# Shaping an antibody interface against a WYL domain protein

The starting design was an antibody Fv modelled against a WYL domain-containing protein from Crateriforma, of which the sequence below may be a single domain.

Target: MTERELKRMRSLLMKASDPDRYAARIQYIDADGKVTDRIISPIRMTTPTTVRALCLQREEVRQFRLASIRTIELVPAHEVTMGRESEW

Starting design: VH: EVQLVESGGGLVQPGGSLRLSCAASGYTFTDDEIHWVRQAPGKGLEWIGGIDPGDGYTIFSPKFKGRFTISADTSKNTAYLQMNSLRAEDTAVYYCAREDDILPFSYWGQGTLVTVSS VL: DIQMTQSPSSLSASVGDRVTITCRASSSDYRLVVHWYQQKPGKAPKLLIYSSSKLQSGVPSRFSGSRSGTDFTLTISSLQPEDFATYYCQQNLKTSTFGQGTKVEIK

Residues are numbered sequentially along each chain, not by an antibody scheme. All structures and binding outcomes were computed, not measured in the lab.

The Fv sat mainly on the target's strands and adjoining loops. Acidic heavy-chain residues paired with target R52, R62 and R65, while CDR-H2 lay against target T47. The light chain covered target S41 to R44, L54 and the stretch from R58 to V61. Each mutant was built from and compared with the reference, meaning the best design so far.

## Tyrosines and the acidic heavy-chain face

The first mutant combined heavy-chain Y to F at position 57 and I to L at position 102 with light-chain Y to F at position 30 and Y to L at position 50. Heavy-chain Y57 had rested on target T46, T47 and P48, and I102 on target R62. Light-chain Y30 had lain against target P19, L54 and R84 and hydrogen-bonded to S41, while light-chain Y50 grazed target E60. What this mutant did to predicted binding was reduce it sharply. It could not be placed reliably on the target, and no single change could be blamed.

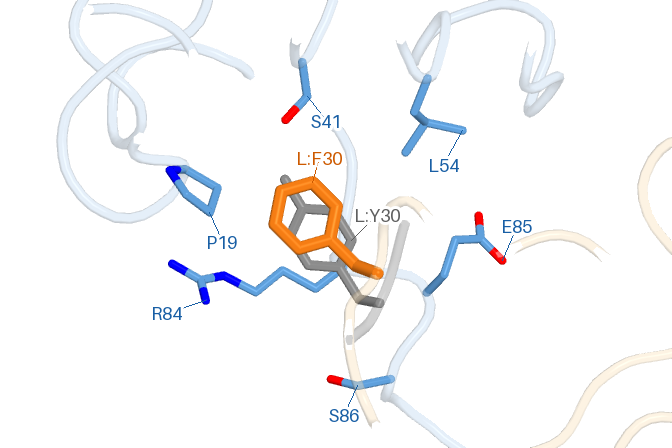
Light-chain Y to F at position 30, overlaid on the reference pose, with the old side chain gray, the new one orange, and target residues including P19, S41, L54 and R84 blue. Dashes in these pictures mark polar contacts in a single prediction; the text follows the consensus of the predictions, so the two can differ.

Next came Y to F at position 50 alone, the light-chain framework residue that brushed target E60. The bottom line was essentially unaffected binding in the model. Phenylalanine made the same faint contact, suggesting that the hydroxyl was dispensable.

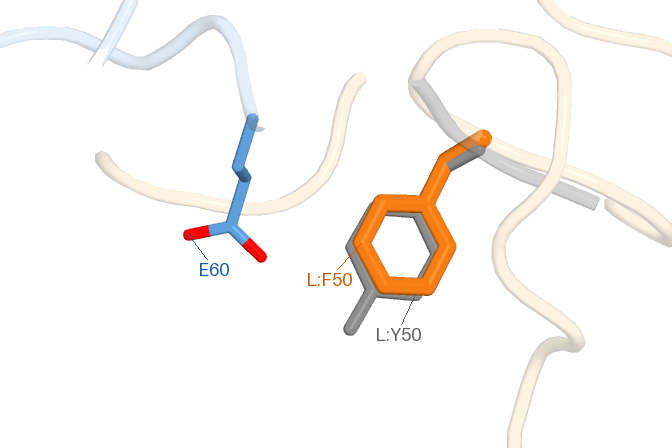
Light-chain Y to F at position 50, with target E60.

Heavy-chain E to L at position 33 replaced a glutamate that hydrogen-bonded to target Q63. With this change engineered in, the target was predicted to find the antibody much the same partner. Leucine only skimmed target T46 and Q63, and heavy-chain Y57 lost its packing against target T46. The hydrogen bond apparently contributed little.

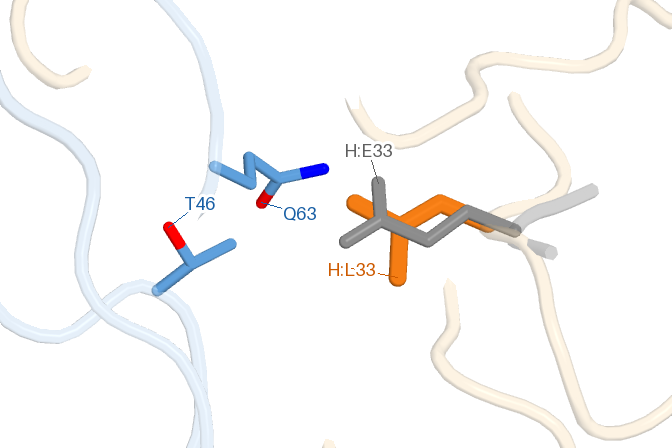
Heavy-chain E to L at position 33, with target T46 and Q63.

Light-chain S to N at position 53 altered a CDR-L2 residue with no consistent target contact. The change left the modelled interaction undisturbed. Asparagine just reached target E59, probably too lightly to matter.

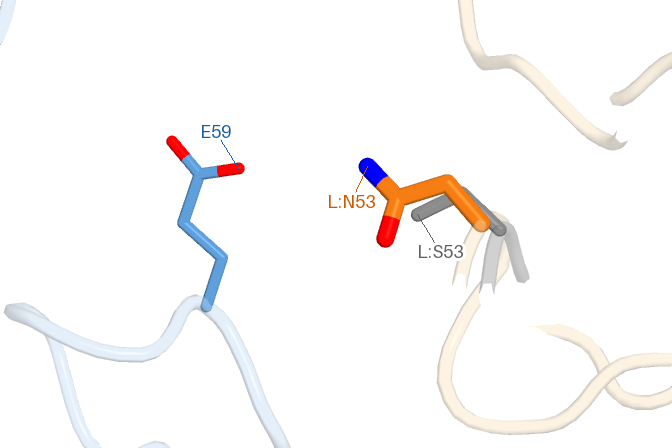
Light-chain S to N at position 53, with target E59.

Light-chain Y to G at position 50 removed the side chain beside target E60. The effect on computed binding, judged against the reference, was a large reduction, and no dependable pose emerged. The faint target contact did not explain this. Since phenylalanine was tolerated, the ring may have braced neighbouring binder loops.

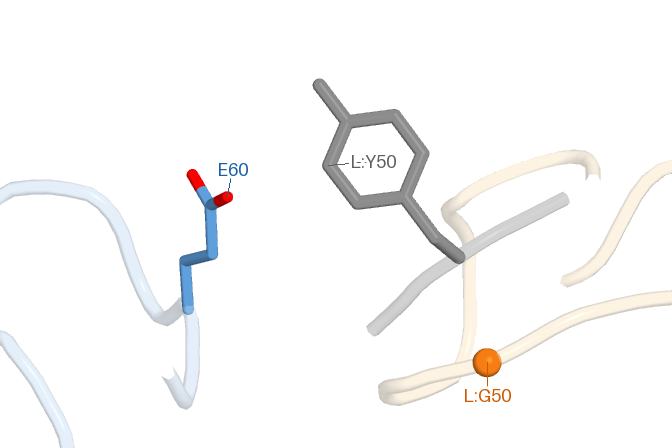
Light-chain Y to G at position 50, with target E60.

Heavy-chain D to Y at position 32 replaced a CDR-H1 aspartate salt-bridged to target R65. Relative to the reference, this mutant greatly reduced predicted binding. Its placement was uncertain, but tyrosine lacked the charge to pair with arginine and may also have crowded the site.

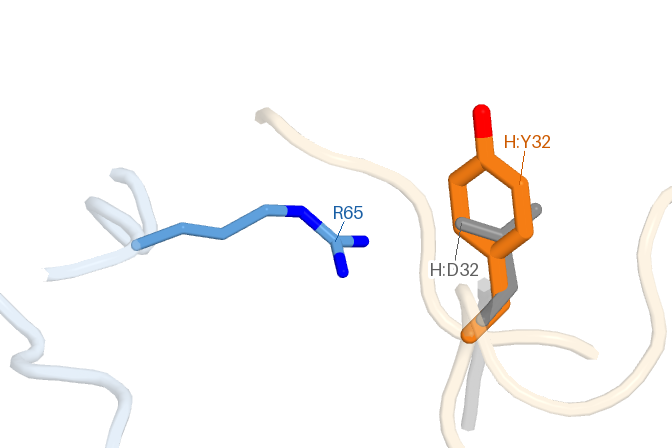
Heavy-chain D to Y at position 32, overlaid on the reference pose, with target R65.

## Light-chain loops along the target's strands

Another mutant joined heavy-chain Y to V at position 57 and I to M at position 102 with light-chain Y to F at position 50 and K to R at position 94. The first three original residues had touched target T46 to P48, R62 and, faintly, E60, respectively. Light-chain K94 had leaned on target R44 and hydrogen-bonded to it through its own backbone. The net prediction was far poorer binding, with no trustworthy pose. The position 50 change had been neutral alone, so the cause probably lay among the others or in their combination.

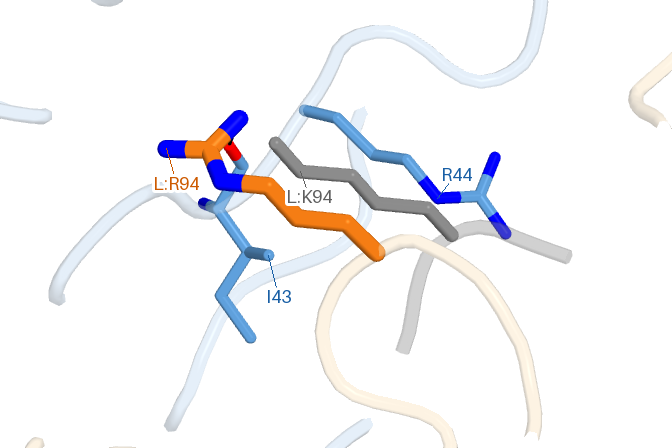
Light-chain K to R at position 94, with target I43 and R44.

Light-chain N to S at position 92 shortened a CDR-L3 residue whose backbone hydrogen-bonded to target R52. With serine there, the antibody was expected to be an equally tight partner. The bond persisted, as a main-chain contact could, although heavy-chain Y57 no longer rested on target T46.

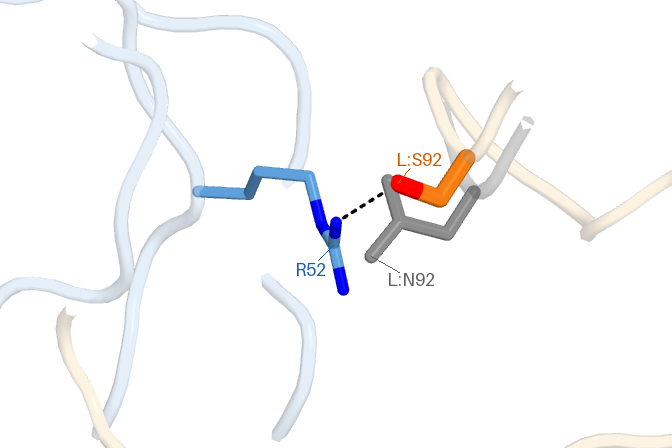
Light-chain N to S at position 92, with target R52.

Light-chain N to V at position 92 changed the same backbone partner of target R52. Due to this change, the predicted interaction was undermined, and the pose became unclear. Unlike asparagine and serine, valine is nonpolar and branches close to the backbone, so it may have distorted the loop.

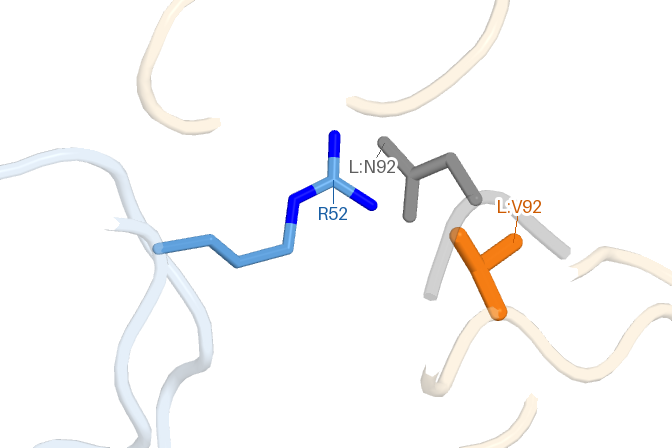
Light-chain N to V at position 92, with target R52.

Light-chain S to P at position 51 replaced a serine that nestled against target E60 and hydrogen-bonded to the backbone of V61. The predicted effect on binding was a steep reduction. No reliable contacts could be assigned, but proline offers no hydrogen-bond donor, and its rigid ring could have reshaped CDR-L2.

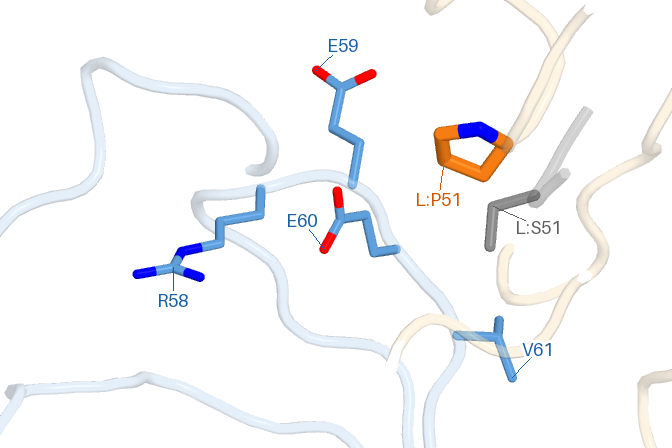
Light-chain S to P at position 51, with target R58 to V61.

Light-chain K to E at position 54 reversed the charge of a residue hydrogen-bonded to the backbone of target R58. What this did to modelled binding was weaken it severely, leaving the pose unresolved. Glutamate could not donate that bond and was probably repelled by target E59 and E60.

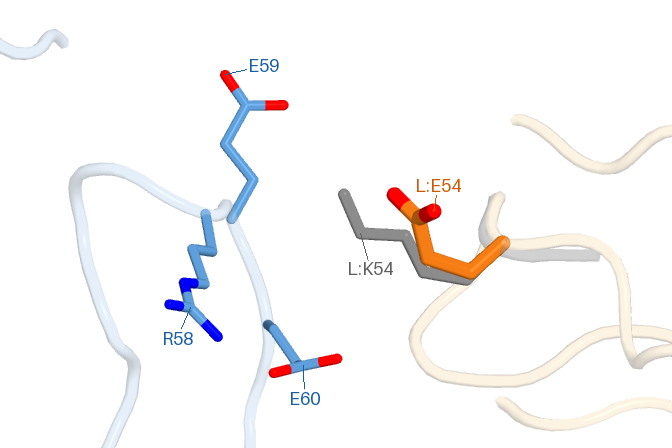
Light-chain K to E at position 54, overlaid on the reference pose, with target R58, E59 and E60.

The starting design was still the reference for light-chain L to F at position 93. The leucine had packed against target I43, with its backbone hydrogen-bonded to target R44. The bottom line was greatly improved predicted binding, and this mutant became the reference. Phenylalanine kept both contacts, and heavy-chain D101 gained packing against target Q63. The broader ring may have covered the isoleucine better, though such similar contacts hardly explained the size of the gain.

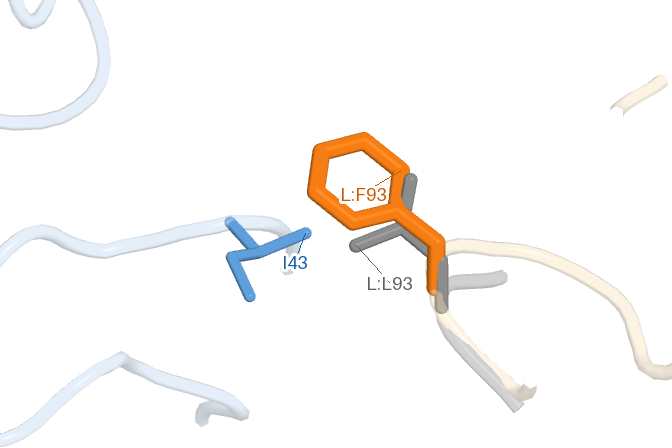
Light-chain L to F at position 93, with target I43.

## The target's threonine patch and surrounding polar contacts

Heavy-chain D to E at position 55 lengthened a CDR-H2 aspartate that, in the current reference, only grazed target T47, P48 and T49. With this change, the target was predicted to find the antibody a tighter partner, and it was carried forward. Glutamate packed against target T47 and T49 and hydrogen-bonded to both. Its extra methylene probably brought the carboxylate within comfortable reach.

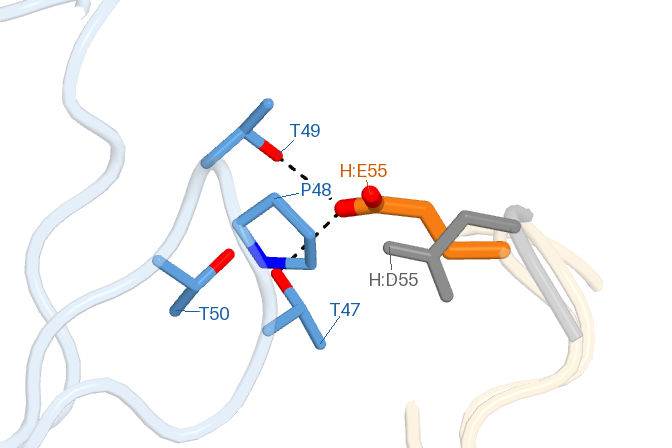
Heavy-chain D to E at position 55, with target T47 to T50.

Light-chain R to Y at position 31 replaced a CDR-L1 arginine that hydrogen-bonded to the backbones of target S17 and P42 and lay across P19, S41, I43 and L54. Owing to this change, the computed interaction was badly undermined. No convincing pose was found, and a stiff tyrosine presumably could not match arginine's reach and multiple donors.

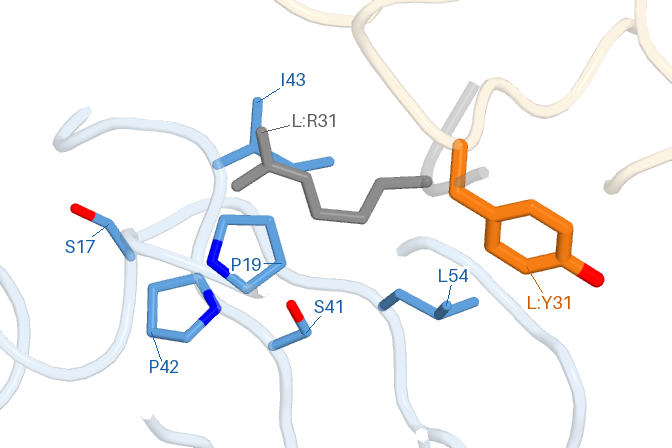
Light-chain R to Y at position 31, overlaid on the reference pose, with target S17, P19, S41, P42, I43 and L54.

The next mutant combined heavy-chain D to H at position 52 and Y to V at position 57 with light-chain K to H at position 54 and K to I at position 94. In the reference, heavy-chain D52 and Y57 had rested on target T47 and P48, respectively. Light-chain K54 had bonded to the backbone of target R58, and K94 lay against target R44. The effect on predicted binding was an improvement, and all four changes entered the reference.

Heavy-chain H52 and V57 both met target T47. Light-chain H54 hydrogen-bonded to the backbones of target R58 and E59, while light-chain I94 packed against target R44 and bonded to it through its own backbone. Heavy-chain D32 regained a salt bridge to target R65 that had lapsed, and light-chain Y50 settled against target E60. A snugger overall fit was plausible, but no change could be credited alone.

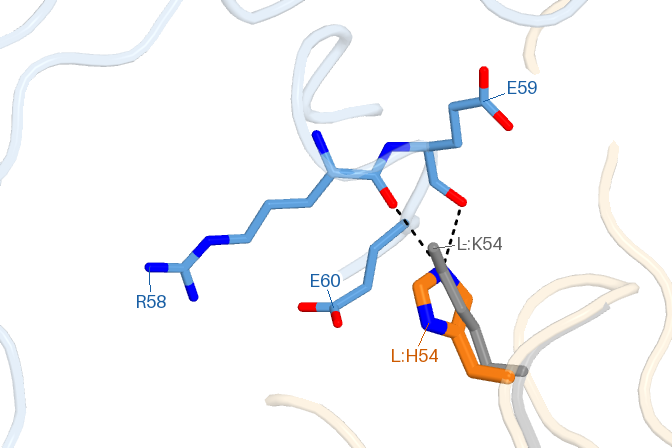
Light-chain K to H at position 54, with target R58, E59 and E60.

Heavy-chain E to N at position 99 neutralised a CDR-H3 glutamate salt-bridged to target R52. What this mutant did to predicted binding was essentially nothing, and it was not kept. Asparagine lost the bridge and merely brushed target Q63. Perhaps the ion pair had only just repaid the cost of shedding water.

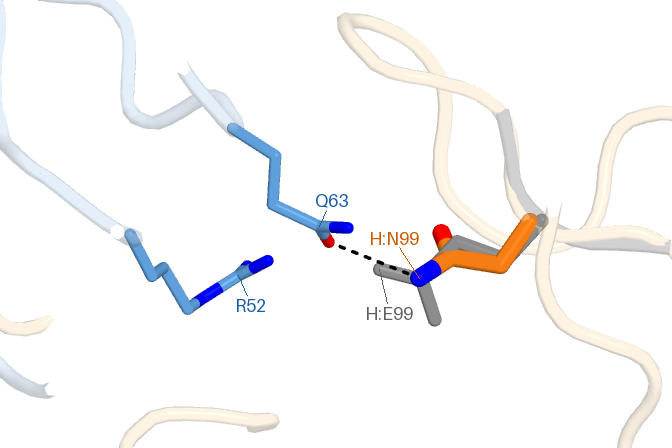
Heavy-chain E to N at position 99, with target R52 and Q63.

## The whole interface

The best design overall carried heavy-chain H52, E55 and V57 with light-chain H54, F93 and I94, and was predicted to bind far better than the start.

Final design: VH: EVQLVESGGGLVQPGGSLRLSCAASGYTFTDDEIHWVRQAPGKGLEWIGGIHPGEGVTIFSPKFKGRFTISADTSKNTAYLQMNSLRAEDTAVYYCAREDDILPFSYWGQGTLVTVSS VL: DIQMTQSPSSLSASVGDRVTITCRASSSDYRLVVHWYQQKPGKAPKLLIYSSSHLQSGVPSRFSGSRSGTDFTLTISSLQPEDFATYYCQQNFITSTFGQGTKVEIK

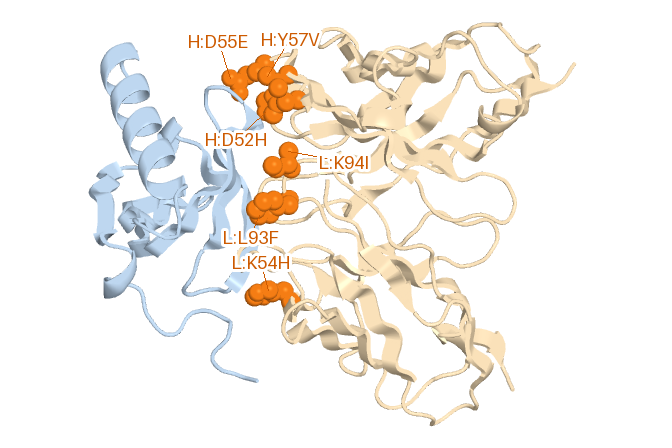
The final complex, with the target pale blue, the binder pale orange, and side chains differing from the start as orange spheres.

The predictions favored phenylalanine at light-chain position 93 against target I43, and the longer acid, glutamate, at heavy-chain position 55 beside target T47 and T49. The other four retained changes were supported only as a set. The models also favored keeping heavy-chain D32 opposite target R65, an aromatic ring at light-chain position 50, and donors to the target backbone at light-chain R31, S51 and K54 or H54. Heavy-chain D101, paired with target R62 and R65, looked central but was never varied.

Heavy-chain positions 33 and 99 and light-chain position 53 tolerated the changes tried, and light-chain position 92 accepted a small polar residue. The predictions argued against tyrosine at heavy-chain position 32 and, in the light chain, against tyrosine at 31, glycine at 50, proline at 51, a negative charge at 54 and valine at 92.